# Design review: a minibinder for the cyanophage baseplate Pam3 plug gp18 domain-containing protein

The target is the cyanophage baseplate Pam3 plug gp18 domain-containing protein from Azospirillum baldaniorum.

Target sequence: MAEFEIPTIPAAQRMTITLGGTIYQLAIDWNGAASCWVLDITDQGGLGLVQGVPLVTGVNLLEQVGYLLIGGARAEILVQSDNNPDLVPSYETLGSTGHLYFTTP

Starting binder: SFEELAEEFRNRVERYIRFLAGGSDDVEVEIIVEEDDDEVSAEVYYRLPELPYLEEQKEQIRRYIEVLFRLLFN

In silico complex, binder last:
Amino acid sequence: MAEFEIPTIPAAQRMTITLGGTIYQLAIDWNGAASCWVLDITDQGGLGLVQGVPLVTGVNLLEQVGYLLIGGARAEILVQSDNNPDLVPSYETLGSTGHLYFTTP
Amino acid sequence: SFEELAEEFRNRVERYIRFLAGGSDDVEVEIIVEEDDDEVSAEVYYRLPELPYLEEQKEQIRRYIEVLFRLLFN
């Protein structure tokens, strides 16, 4: 099992990253109406693998795309906050006390 | 303290840049944080491998640095 943090800041951000040896595009944006950060993941062919998934704790953000193999393996994306892992990141806490993790078996 | 915040800034910026490079050994990062007369300044120098999409990432790296600097030093 491998786990690492995807570094974030409390601002709209877009990055082209390697997850499990394969390149993806991540976008994180604040949804003011829902008062939460949201995640999009797109592969290099432009396929939206994950769209508008809230950065909430207590669940695997990739759960509804269980068929998705990242780097050839089933993976999880989890959100946890320092000192209270169930606390959903607010606008200001993403990247400081609110963390985004990527794990593979 | 300034030293604790400067170390946090350096660590988070380097981790971000190296994360974007996907573990490539062809990454150079140098970060200078100084305090002079109660003013803080930071300079970040980096070189990334030649890959598609990394040029688009340079603006996001600049934004990451800017937002993090404001978070840590005001």

Every structure and outcome here is a computed prediction, with no binding measurement behind it.

## Step 1: V67S

The first swap puts serine in place of V67, which lies on the binder's second helix and rests against target I9. The variant scores below the starting design, which remains the incumbent. The model can no longer place the binder with confidence. A small polar hydroxyl is probably a poor substitute for valine's methyl groups beside an isoleucine.

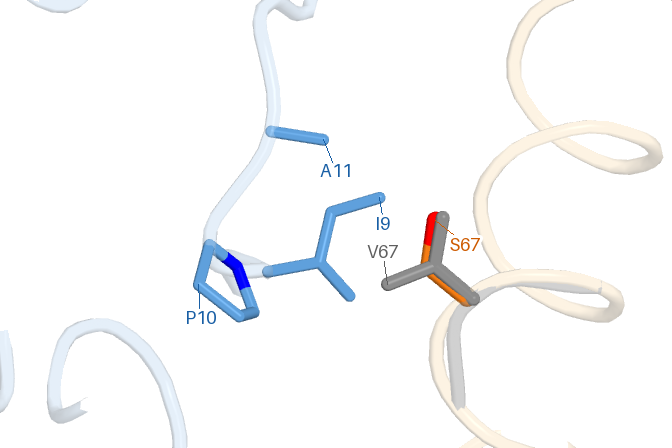
V67S overlaid on the earlier design's pose near target I9, P10 and A11, with the old side chain gray, the new one orange and the target's residues blue. The close-ups each come from a single predicted structure, whose polar contacts are dashed; the text counts only contacts that most of the models share.

## Step 2: F19G

F19, on the binder's first helix, sits among target F4, I6, P7 and I17. Replacing it with glycine is predicted to impair binding, and the swap is dropped. No reliable complex emerges. Removing the ring likely leaves this hydrophobic patch unfilled, and glycine may also loosen the helix.

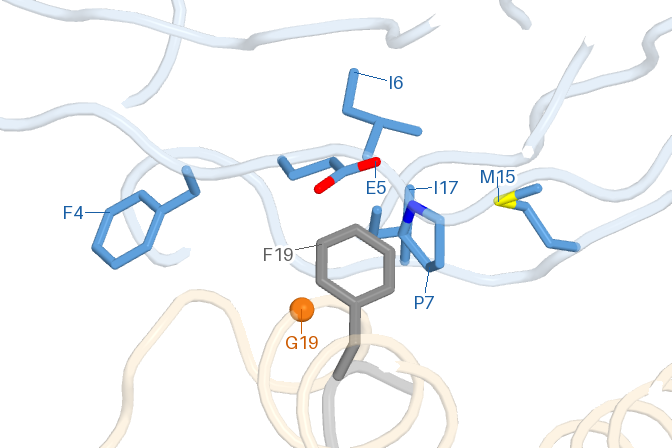
F19G beside target F4, I6, P7, M15 and I17.

## Step 3: F19Y

This step keeps the binder's ring against target F4, I6, P7 and I17 and adds a hydroxyl to it. F19Y is inferior by the score, so phenylalanine stays. The binding mode is again uncertain. Together with the glycine result, this suggests that the patch needs bulk that is nonpolar to its tip, since a buried hydroxyl gives up water and may find no partner.

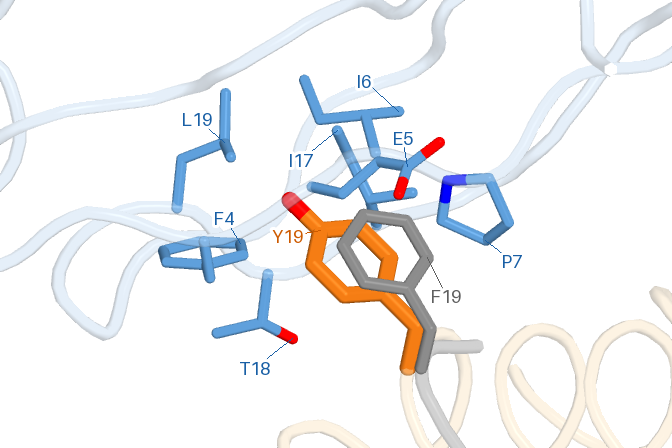
F19Y beside target F4, I6, P7, I17 and T18.

## Step 4: Y53F

Binder Y53, in the loop before the second helix, lies against target T16. Removing its hydroxyl is predicted to improve binding by a large margin, and Y53F becomes the incumbent.

F53 keeps the contact with T16 and also reaches target I23. Elsewhere, binder E56 gains a hydrogen bond to target T16, and binder Y16 and Q60 both settle against target M15, while Q60 gives up its bond to the backbone of target R14. The less polar ring probably suits the surface formed by the threonine methyl and the isoleucine, and may let neighboring residues seat better.

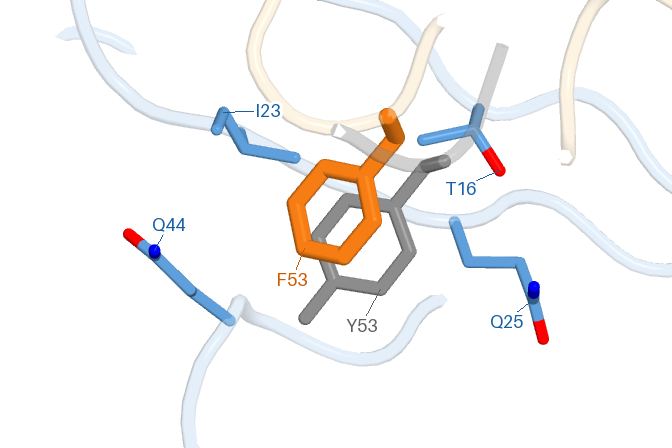
Y53F with target T16, I23, Q25 and Q44.

## Step 5: K58Y

K58 is on the binder's second helix and has no consistent contact with the target. With tyrosine here, the design is superior by the score, and the incumbent now carries Y53F+K58Y.

Y58 makes no lasting target contact either, although binder Y64 now leans on target T8. The effect may be indirect, perhaps through packing within the binder, but the contacts do not establish a cause.

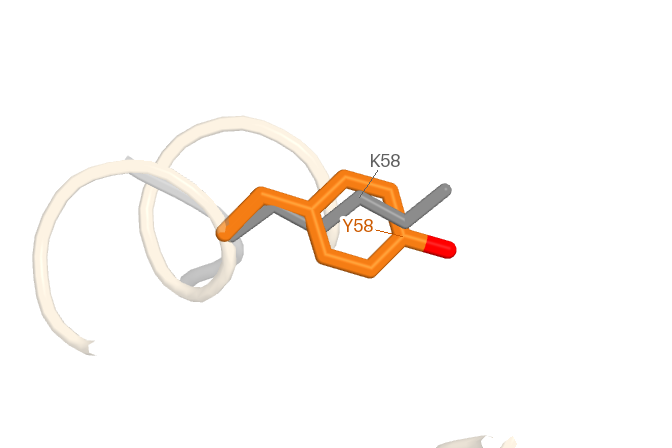
K58Y, with no target residue close enough to be drawn.

## Step 6: L51S

L51, in the binder's loop, only grazes target T18. Serine at this position is predicted to be damaging and is not kept. S51 has no persistent contact with the target. So faint a lost contact explains little, and the leucine may also help support the loop that presents F53.

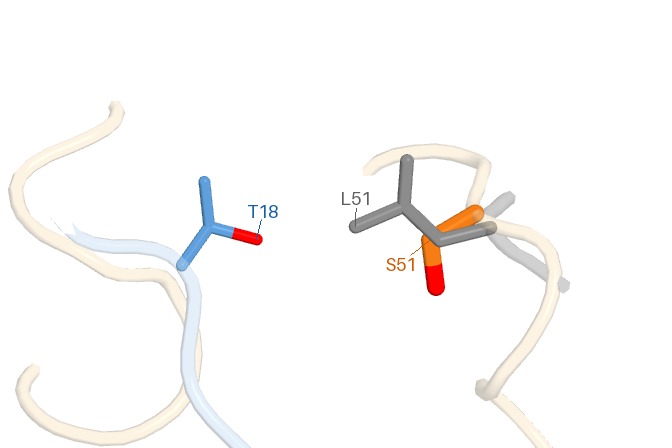
L51S near target T18.

## Step 7: L20V

The swap shortens L20, which extends from the binder's first helix to target M15. It scores far below the incumbent, and leucine is retained.

V20 loses M15 and merely brushes target T16 and I17. New contacts from binder P52 to target I23 and from binder E56 to target Q25 do not compensate. Valine probably lacks the reach to cover the methionine, and its branching next to the backbone is less favorable in a helix.

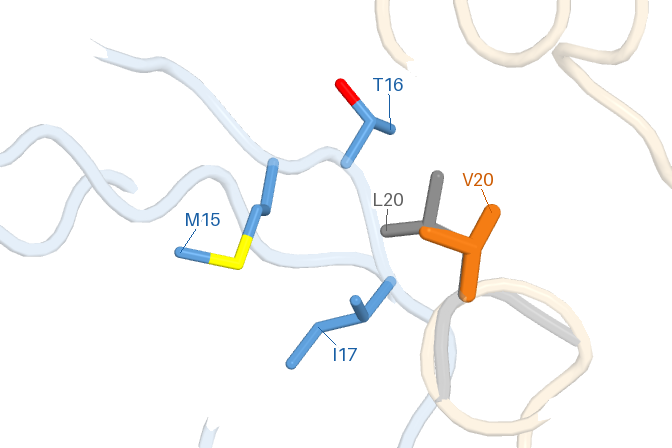
L20V with target M15, T16 and I17.

## Step 8: E50A

Alanine replaces E50, a binder loop residue with no regular partner on the target. The result is inferior by the score, leaving the incumbent unchanged. A50 also stays clear of the target, so the contacts offer no explanation. A change in the binder's charge or loop shape is possible.

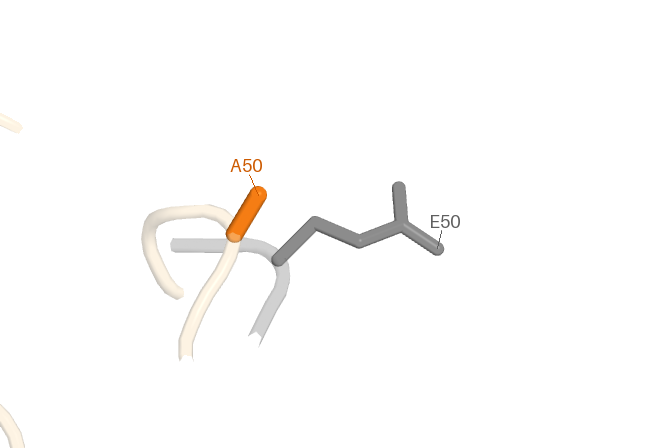
E50A, with no target residue near enough to appear.

## Step 9: L71Q

Near the end of the binder's second helix, L71 covers target P10. Glutamine is predicted to impair binding severely and is discarded. The model finds no dependable placement for this variant. Proline's ring offers a nonpolar surface, which an amide likely matches much less well than leucine does.

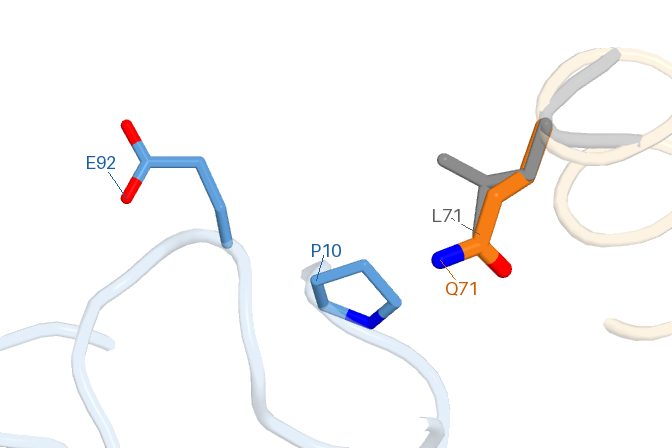
L71Q overlaid on the earlier design's pose near target P10 and E92.

## Step 10: Q60N

Q60, on the binder's second helix, lies along target R14, M15 and T16 and hydrogen-bonds to both the backbone and side chain of T16. Asparagine keeps the amide but is shorter by one methylene. The variant is far inferior by the score, and Q60 stays.

N60 bonds to the backbone of target R14 instead, losing the T16 bonds and the packing along the strand. Binder Y64 also leaves target T8, while binder P52 picks up target I23. Glutamine's length appears necessary to bring the amide to T16.

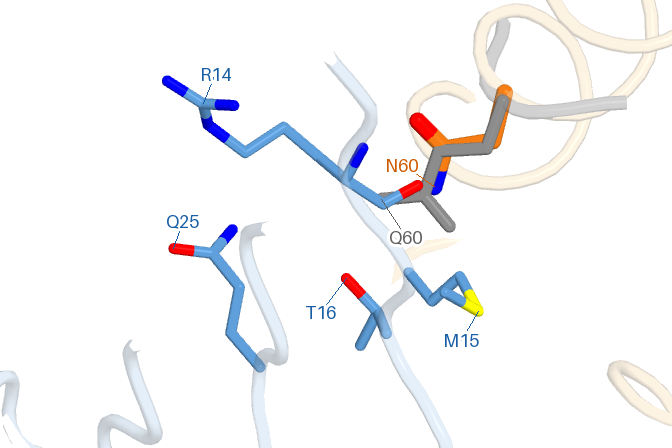
Q60N with target R14, M15, T16 and Q25.

## Step 11: E56Q

E56, early in the binder's second helix, hydrogen-bonds to target T16. Glutamine preserves its size and removes its charge. This swap is predicted to be strongly damaging and is not carried forward.

The predicted complex is too uncertain to read contacts from. A carboxylate may accept the threonine's hydrogen bond better than an amide does, and its charge may suit nearby target R14, although the incumbent shows no salt bridge between them.

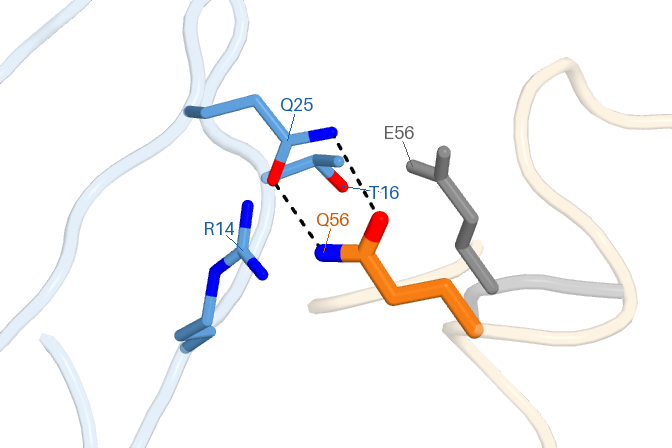
E56Q near target R14, T16 and Q25.

## Step 12: R15Q

From the binder's first helix, R15 forms a salt bridge with target E5. With glutamine in its place, the design scores far below the incumbent and is set aside. Its position on the target becomes unresolved. The shorter, neutral side chain cannot form the ion pair, which probably helps register this helix against the target.

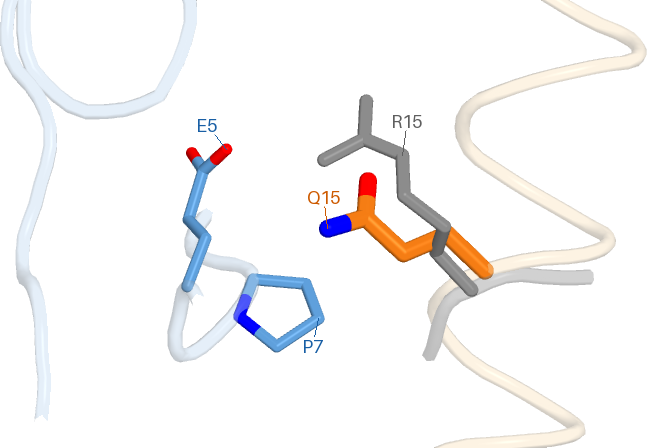
R15Q near target E5 and P7.

## Step 13: R63L

R63, on the binder's second helix, donates a hydrogen bond to the backbone of target A12. Leucine here is predicted to impair binding heavily, so the arginine remains.

L63 makes only glancing contact with target I9 and A12. Binder Y16 loses its bond to the backbone of target R14, while binder Q60 gains one there and leaves target M15. The bond from binder E56 to target T16 also disappears. Leucine cannot satisfy a backbone carbonyl, and losing that anchor seems to disturb the contacts along the adjoining strand.

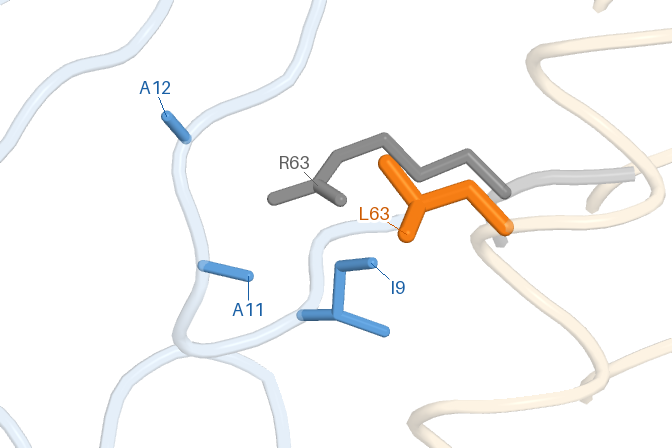
R63L with target I9, A11 and A12.

## Step 14: F53Y

This step restores the hydroxyl to binder F53, which rests on target T16 and I23, now with Y58 present. The variant is inferior by a wide margin in the score, and F53 is kept.

Y53 still touches both residues and even adds hydrogen bonds to the backbone and side chain of target T18. The contacts alone therefore do not explain the loss. Those bonds may fail to repay the cost of stripping water from the hydroxyl. With either lysine or tyrosine at binder position 58, the predictions strongly prefer phenylalanine at 53.

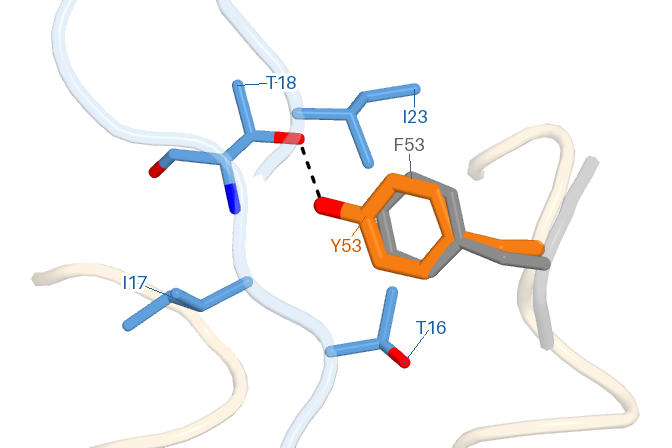
F53Y with target T16, I17, T18 and I23.

## Step 15: E56W

Tryptophan replaces binder E56, the hydrogen-bond partner of target T16. A large impairment of binding is predicted, and the incumbent stands. The model settles on no trustworthy arrangement. Like glutamine, tryptophan lacks the carboxylate, and its bulk may also crowd the target strand.

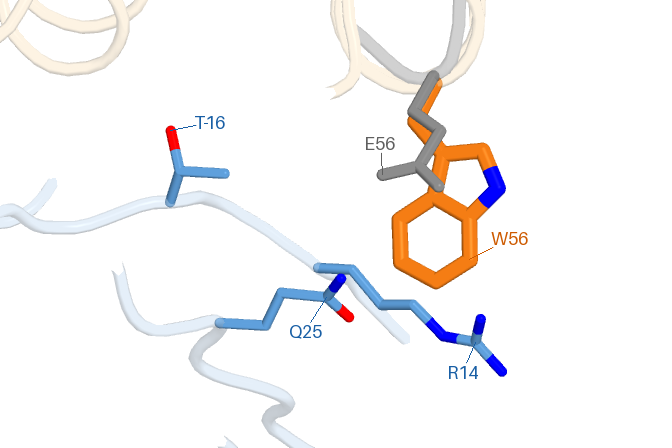
E56W near target R14, T16 and Q25.

## Step 16: L71K

Binder L71, lying over target P10, is changed to lysine. The design scores well below the incumbent, a large drop that leaves leucine in place. As with glutamine, the docking is uncertain. Both replacements end in a polar group, which suggests that P10 is best covered by a fully nonpolar side chain.

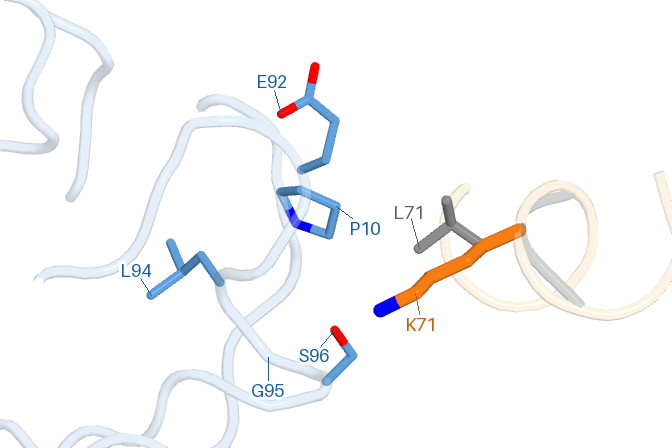
L71K overlaid on the earlier design's pose near target P10, E92, L94, G95 and S96.

## Step 17: E56Y

Here tyrosine takes the place of binder E56, offering a hydroxyl where the carboxylate bonds to target T16. The swap is predicted to be highly damaging and is dropped. No convincing complex is modelled. The ability to hydrogen-bond is apparently insufficient when the group is neutral and held on a large, rigid ring.

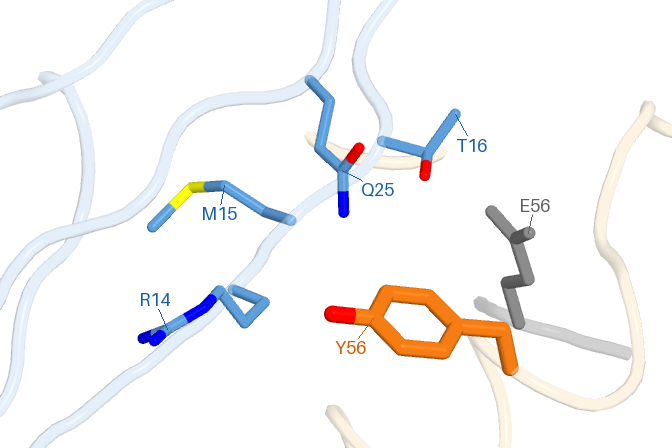
E56Y near target R14, M15, T16 and Q25.

## Step 18: E56D

Aspartate keeps the charge of binder E56 but shortens the side chain that reaches target T16. E56D is far inferior by the score, so glutamate is retained.

D56 bonds to target Q25 instead. Binder P52 gains contact with target I23 and Q44, and the backbone of binder L20 bonds to target T16. Meanwhile binder F19 leaves target F4, binder F53 leaves target I23, and binder Y16 loses its bond to the backbone of target R14. The interface appears to shift. Taken together, the variants at position 56 suggest that both glutamate's charge and its length matter.

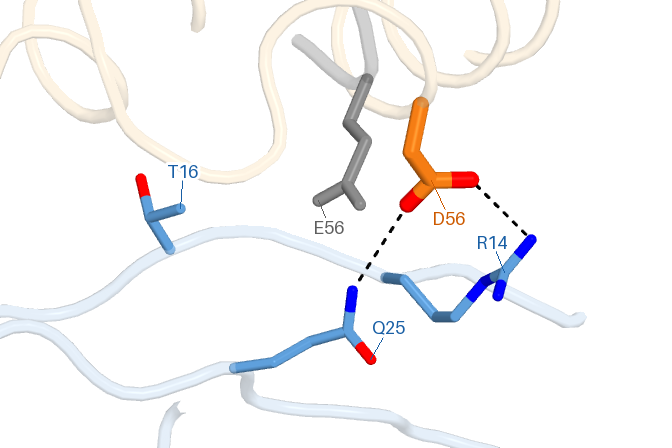
E56D with target R14, T16 and Q25.

## The resulting design

The best design is Y53F+K58Y. It scores far above the starting binder, and its interface is predicted with confidence.

Final binder: SFEELAEEFRNRVERYIRFLAGGSDDVEVEIIVEEDDDEVSAEVYYRLPELPFLEEQYEQIRRYIEVLFRLLFN

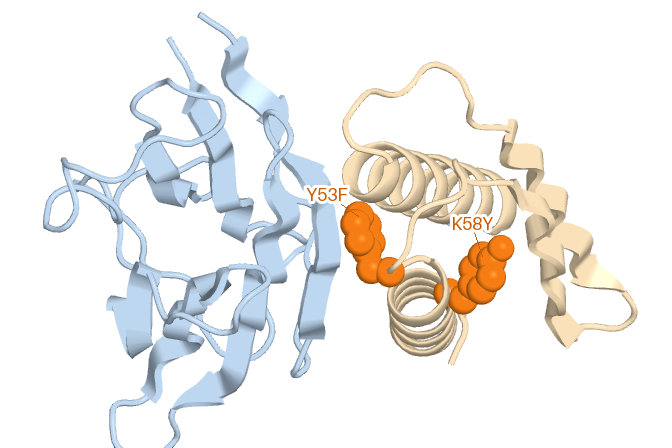
The whole final complex, with the target pale blue, the binder pale orange and the side chains of Y53F+K58Y as orange spheres.

## What this target wants from a binder

The predictions favor nonpolar side chains of sufficient size over the target's hydrophobic surfaces. Binder F19 fills the patch formed by target F4, I6, P7, M15, I17 and L26, and binder L20 reaches target M15. Binder V67 and L71 cover the target loop from I9 to A11. At binder position 53, phenylalanine against target T16 and I23 gives the largest predicted gain.

Around this packing, the predictions favor long polar side chains with specific partners. Binder E56 and Q60 bond to target T16, binder R63 to the backbone of target A12, and binder R15 to target E5. Binder R12, Y16, Q57 and Y64 also contact the target, but their preferences are untested. Binder Y58, L51 and E50 are preferred to the alternatives tried, for reasons the contacts leave open.

The predictions argue against hydroxyls on the rings at binder positions 19 and 53, polar residues at 67 and 71, shorter side chains at 19, 20, 56 and 60, and removal of the charges at 15, 56 and 63. Even conservative swaps can be costly here, and added hydrogen bonds do not by themselves mean better predicted binding.